The binder covered a patch of a flavodoxin-like domain-containing protein from Pseudoramibacter alactolyticus where loops and short helices presented several arginines among aromatic and aliphatic side chains.

Target sequence: MSVIALYISSVTGNTRQVADAIRKDLFPAYEVIVCDSRSPAAYPKADLCLLCFWCRRATLDPNSQKVLHLYRRQPFLAIGTMGGHPNSAYGERVRENVRQAVDANNRCQGIFLCRGKIPEARTEYRRALPKDHRLYLDDAGYARHLSSRSHPDAADLTHAVAFVRNALRRLDL

Starting binder, a 69-residue minibinder: MSALEEVFDYLQDNPDVSPEELQEFLRRLLRRAEDEGNDEDARLLRDMLEKEDYAGIRAAAASPNDDGD

All structures were modelled, and every outcome was a prediction drawn from them, with nothing measured. Each variant was made from the parent sequence, the best design up to that point, and compared with it.

The first variant was E5D+D66P. In the binder's first helix, Glu5 formed a salt bridge with target Arg134 and lay against Leu135. Asp66, in the binder's tail, rested on target Cys55, Arg56 and Tyr90 and hydrogen-bonded to Tyr90 and the backbones of Ala58 and Gly83. Following E5D+D66P, the target was predicted to be bound far worse than by the parent sequence. The shorter Asp5 lost the salt bridge, and Pro66 only grazed target Arg122. Either loss could have mattered.

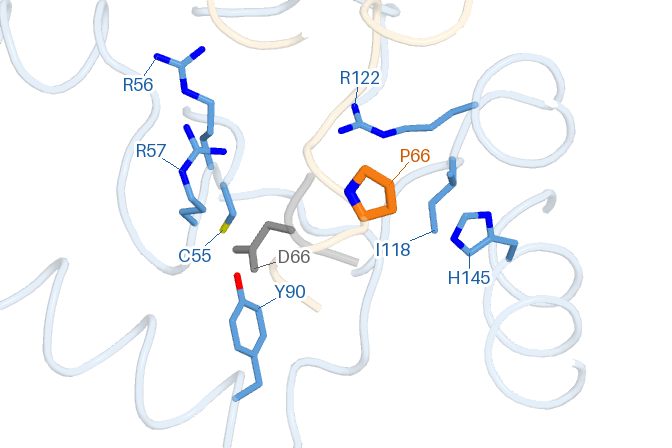
D66P, with the old side chain gray, the new one orange and target residues, including Cys55, Arg56 and Tyr90, blue. Each close-up shows one of several predicted models, with close polar atoms joined by dashes; some don't hold up in repeat predictions, and the text doesn't count them.

Next, S63A removed the hydroxyl from a tail serine that sat against target Pro119. Under S63A, the computed affinity hardly moved, and the parent sequence stayed. Ala63 kept that contact and added one with target Arg122, including a backbone hydrogen bond. The hydroxyl seemed dispensable.

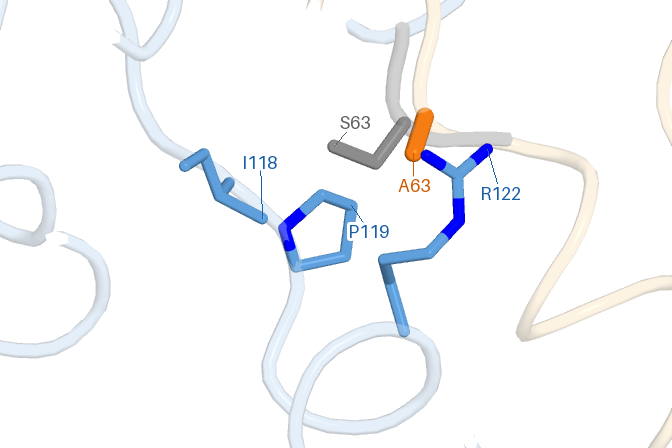
S63A beside target Ile118, Pro119 and Arg122.

D66N put a neutral amide in place of the binder aspartate held among target Cys55, Arg56, Gly83 and Tyr90. Predicted binding, given D66N, dropped. Asn66 touched target Arg56 and Arg57 but kept none of the hydrogen bonds. Since the two side chains are similar in size, the site probably favored the carboxylate's charge and its ability to accept hydrogen bonds.

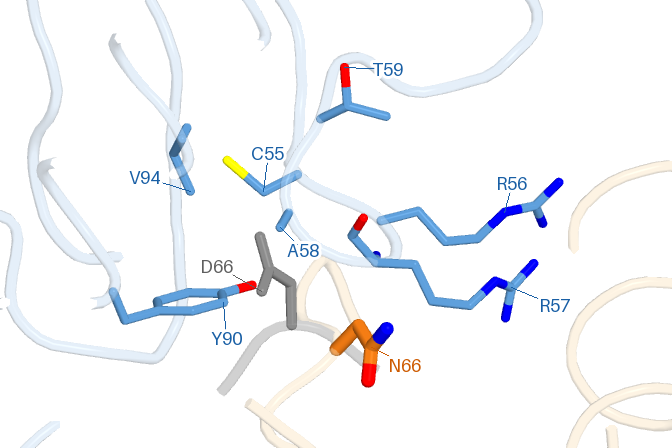
D66N with target Cys55, Arg56, Arg57, Ala58 and Tyr90.

L4M+D9W altered the binder's first helix, where Leu4 nestled against target Tyr125, Leu129 and Leu135, and Asp9 formed salt bridges with target Arg56 and Arg57. Following these replacements, the target was expected to be held far more weakly. Met4 touched target Arg126 and Leu135, leaving Tyr125 and Leu129, while Trp9 lay along the arginines with no charge to offer them. Both a hydrophobic fit and charge pairing appeared to have suffered.

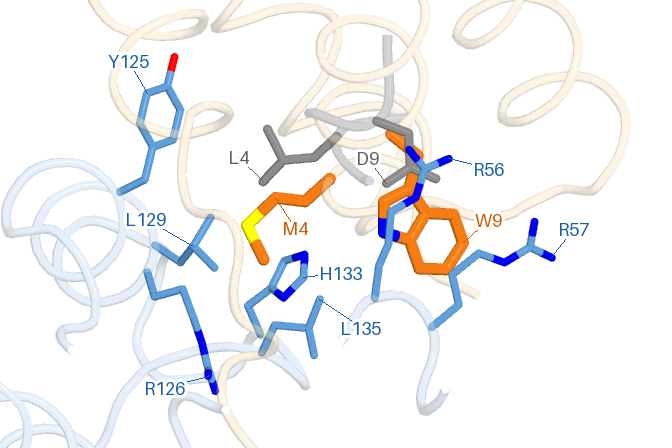
L4M and D9W with target Arg56, Arg57, Tyr125, Leu129 and Leu135.

In F8L+D69R, binder Phe8 had rested on target Arg122, and the terminal Asp69 had paired with target Arg126 and Arg144. Under this pair, the modelled affinity moved downward. Leu8 scarcely reached Arg122. Arg69 found a salt bridge with target Asp138 but brought a positive charge close to Arg144. Repulsion and the loss of the aromatic ring were both plausible costs.

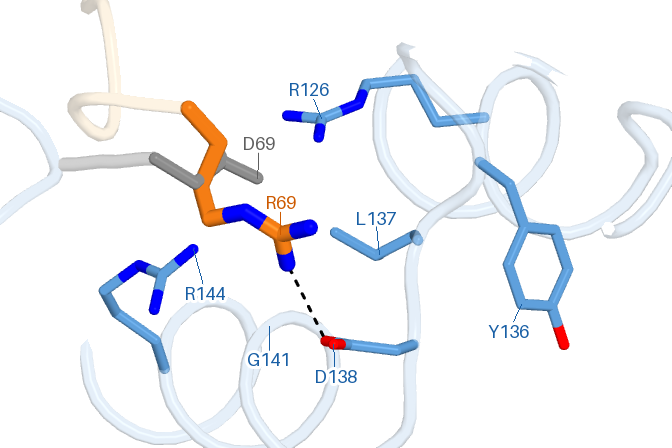
D69R near target Arg126, Asp138 and Arg144.

P64A replaced a proline in the binder's tail that leaned on target Trp54. Computed binding, given P64A, stayed about level, so the replacement was not carried forward. Ala64 still met Trp54, and binder Asn65 gained a hydrogen bond to target Thr81. The rigid proline ring was apparently not essential here.

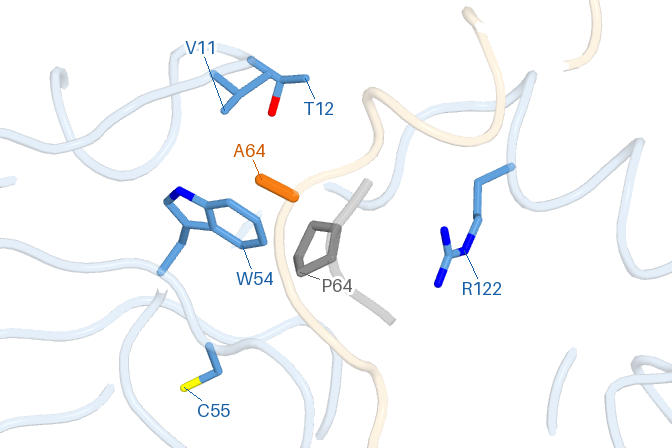
P64A with target Val11, Thr12 and Trp54.

A59I enlarged a residue in the binder's fourth helix that just brushed target Ala121. Following A59I, the target was predicted to be bound far less well. Ile59 made firmer contact with Ala121, while binder Met1 lost target Arg57. These changes did not explain so large a fall, although a β-branched side chain may have suited the helix less well than alanine.

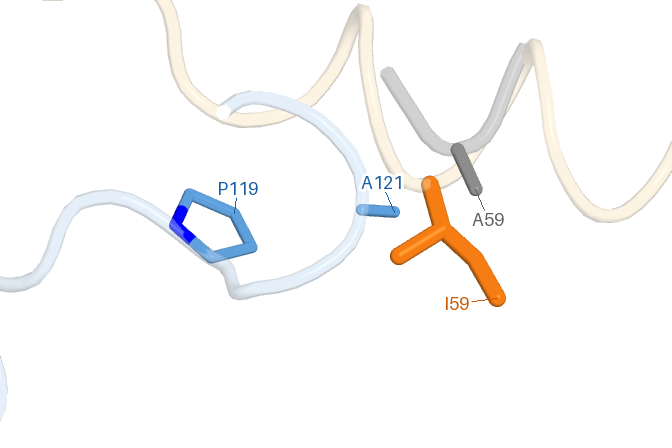
A59I beside target Pro119 and Ala121.

L4E+P15M changed the binder leucine lying against target Tyr125, Leu129 and Leu135, along with a loop proline that had no consistent target contact. Under L4E+P15M, the expected affinity fell steeply. The complex could not be modelled with confidence, so no new contacts could be read. A carboxylate on a hydrophobic patch was a likely liability, but losing the proline might also have disturbed the binder's loop.

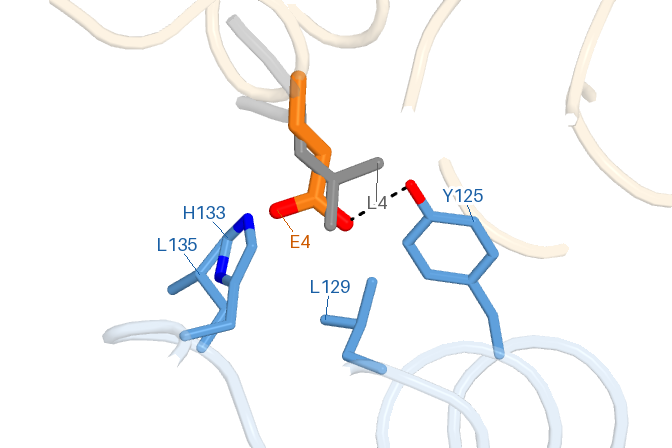
L4E with target Tyr125, Leu129, His133 and Leu135.

In D13Y+L44M, binder Asp13 had made a salt bridge with target Arg56, and Leu44, in the third helix, had lightly touched target Tyr125, Leu129 and His133. Predicted binding, given these replacements, dropped sharply. Again the binder could not be placed reliably. Tyrosine could not have supplied the charge pairing, though the methionine's share was unknown.

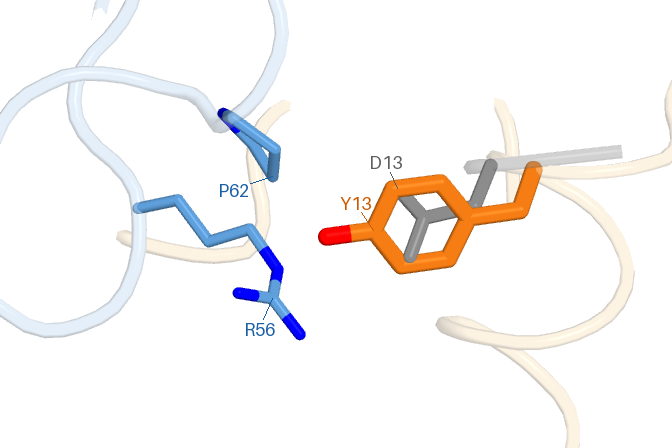
D13Y near target Arg56 and Pro62.

D13Y+G68R removed the same acidic partner of target Arg56 and replaced a tail glycine that skimmed target Gly84, Tyr90 and Arg144. Following D13Y+G68R, the target was expected to be bound far worse, and the binder's position was uncertain. The repeated result cast suspicion on D13Y without isolating it, since a bulky cation near target Arg144 could also have been harmful.

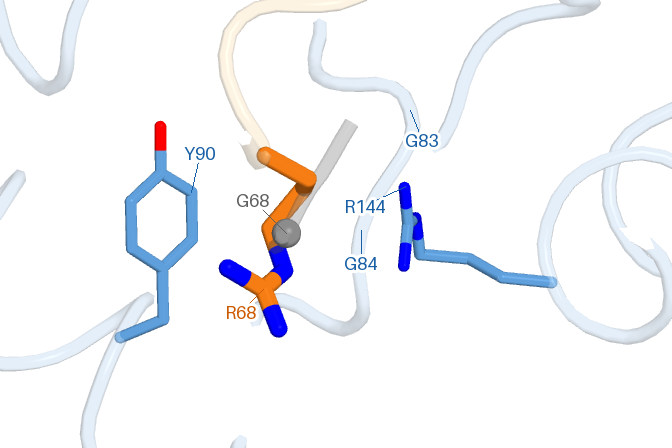
G68R with target Gly83, Gly84, Tyr90 and Arg144.

F8Y+D69K returned to the binder phenylalanine on target Arg122 and the aspartate bridging target Arg126 and Arg144. Under F8Y+D69K, the computed affinity moved far downward. Tyr8 kept the Arg122 contact, whereas Lys69 made only glancing contacts and no salt bridge. Charge reversal beside arginines was a plausible cause, as with D69R, but the added hydroxyl could not be excluded.

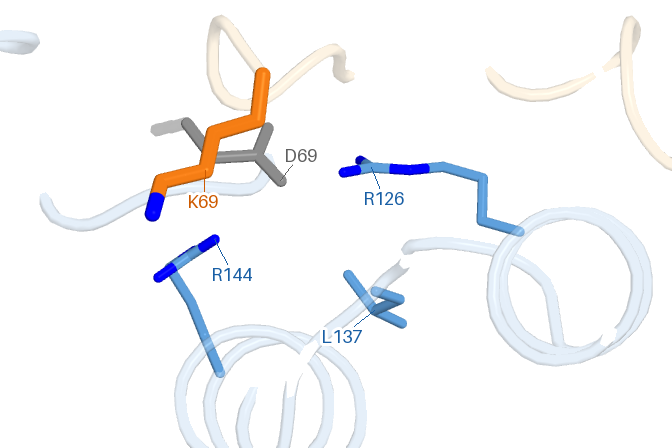
D69K near target Arg126, Leu137 and Arg144.

D66P was then tried alone, replacing the aspartate that hydrogen-bonded to target Ala58, Gly83 and Tyr90. Modelled binding, given D66P, dropped. Pro66 lay against target Trp54 instead, and binder Asp67 and Asp69 each lost a polar link to target Arg144. Proline has neither a carboxylate nor a backbone NH, which probably loosened the tail. The larger fall with E5D+D66P suggested that shortening Glu5 had carried its own cost.

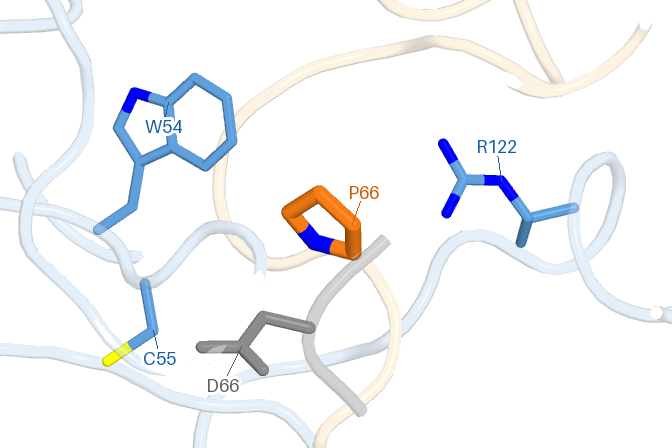
D66P with target Trp54, Cys55 and Arg122, the old binder overlaid on the new pose.

In E40Q+N65G, Glu40 of the binder's third helix had sat near the like-charged target Asp132, and Asn65 in the tail had hydrogen-bonded to target Arg122. Following E40Q+N65G, the target was predicted to be bound better, and this variant became the parent sequence. Gln40 hydrogen-bonded to the backbone of Asp132 and lay against target His133. Gly65 only brushed target Trp54 and Cys55, while binder Asp67 gained contact with Arg122. Relief of repulsion and a more pliable tail could each have helped.

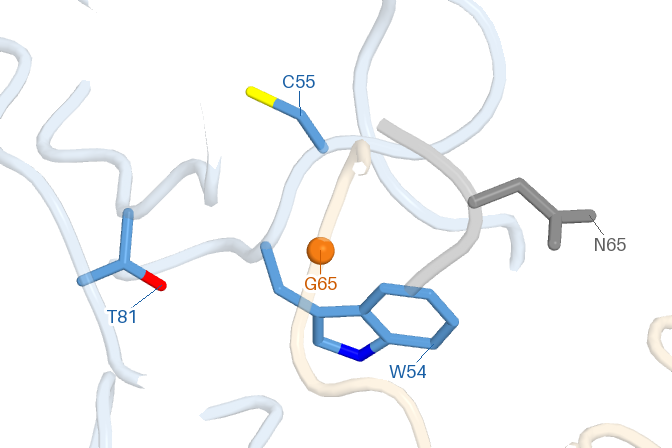
N65G with target Trp54, Cys55 and Thr81, the old binder overlaid on the new pose.

S63N was made on this new parent, in which binder Ser63 lay against target Arg122. Under S63N, the predicted affinity moved upward, and the replacement was kept. Asn63 touched both Arg122 and target Trp54. Binder Ser2 and Glu5 gained contact with target Arg134, although Phe8 and Asp67 left Arg122. As alanine had made little difference in the earlier parent, the longer side chain's reach to Trp54 was a likely benefit.

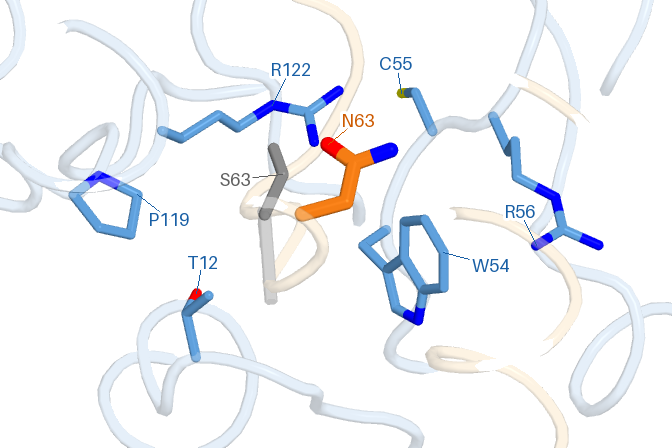
S63N with target Trp54, Pro119 and Arg122.

M48I+E50A changed the binder's third helix, where Met48 grazed target Tyr125 and Glu50 had no regular partner on the target. Computed binding, given M48I+E50A, rose, and both replacements joined the parent sequence. Ile48 still only grazed Tyr125 and Ala50 stayed clear, while binder Asp67 gained contact with target Gly83 and Arg144. The replaced residues' contacts did not explain the gain, which may have been indirect.

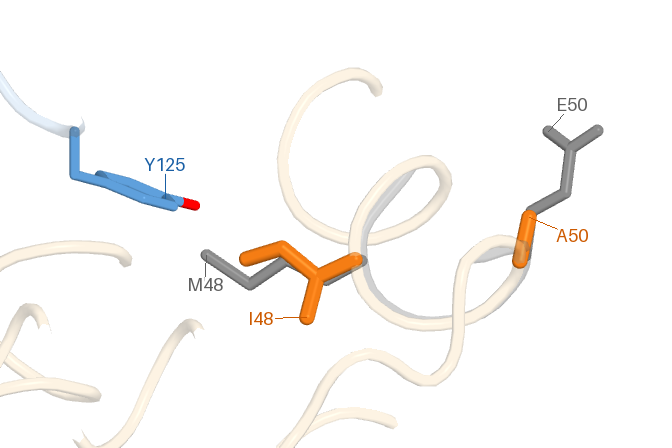
M48I and E50A with target Tyr125.

D66G+D67V replaced adjacent tail aspartates. Binder Asp66 now hydrogen-bonded to the backbones of target Cys55, Arg57, Gly83 and Gly84, while Asp67 formed salt bridges with target Arg126 and Arg144 and a hydrogen bond with His145. Following D66G+D67V, the target was expected to be bound far worse than by the parent sequence. The binder settled in a different position, with the Gly66 backbone bonded to target Thr81 and Val67 against target Met82 and Gly116. These contacts apparently could not make up for the lost polar network.

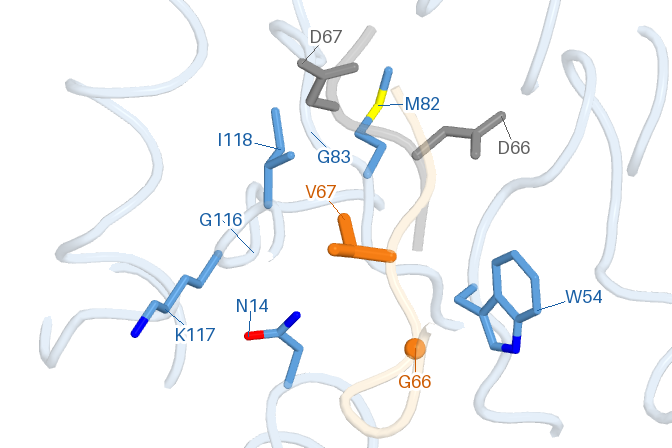
D66G and D67V with target Trp54, Met82, Gly83 and Gly116, the old binder overlaid on the new pose.

In L4Y+D69E, binder Leu4 had fitted against target Tyr125, Leu129, His133 and Leu135, while Asp69 by now made only slight contact with target Arg144. Under L4Y+D69E, the modelled affinity fell a long way. Glu69 formed salt bridges with target Arg126 and Arg144, but Tyr4 lost His133. Binder Ser2 and Glu5 lost close contact with target Arg134, and Phe8 left Tyr125. The bulkier ring may have disturbed the first helix, though neither replacement was tested alone.

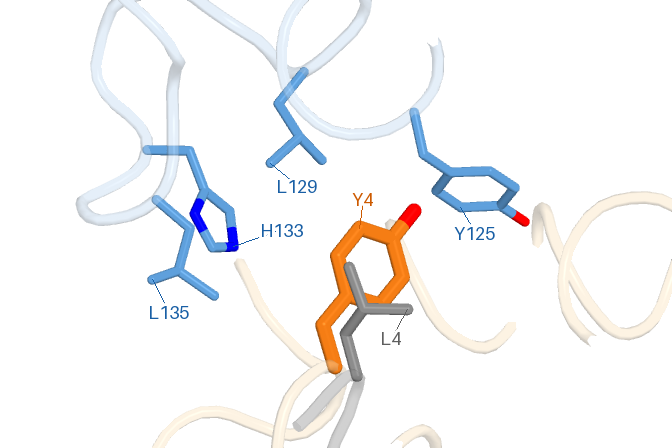
L4Y with target Tyr125, Leu129, His133 and Leu135.

The best design overall carried E40Q+M48I+E50A+S63N+N65G. It was predicted to bind far better than the starting binder, with a confidently modelled interface.

Final sequence: MSALEEVFDYLQDNPDVSPEELQEFLRRLLRRAEDEGNDQDARLLRDILAKEDYAGIRAAAANPGDDGD

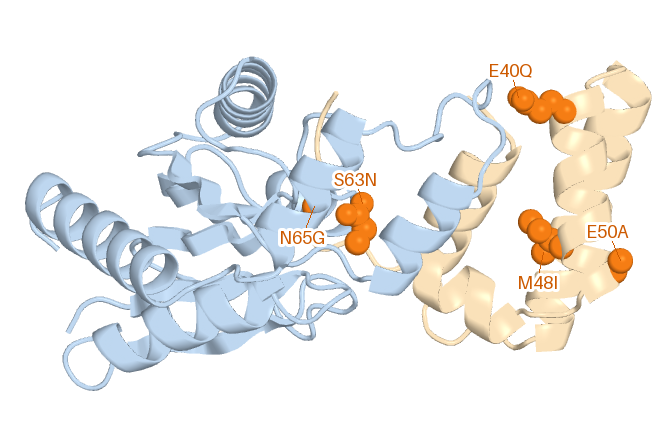
The final complex, with the target pale blue, the binder pale orange and the side chains that differ from the start as orange spheres.

For this target, the predictions favored a binder that met the arginines with acids and covered the hydrophobic patch beside them. In the first helix, that meant Glu5 facing target Arg134, Asp9 and Asp13 facing target Arg56, and Leu4 and Phe8 against target Tyr125 and Leu135. In the tail, the best-supported requirement was Asp66, bonded to the target's loop backbones, with binder Asp67 engaging target Arg126, Arg144 and His145. Asparagine at binder position 63 was favored for reaching target Trp54 and Arg122. A neutral Gln40 near target Asp132 and a flexible Gly65 were supported only as a pair, as were binder Ile48 and Ala50.

The predictions argued against asparagine or proline at binder position 66 and isoleucine at 59. On the less direct evidence of paired replacements, they also disfavored exchanging Leu4, removing acids from the first helix, and placing positive charge at the binder's end near target Arg144.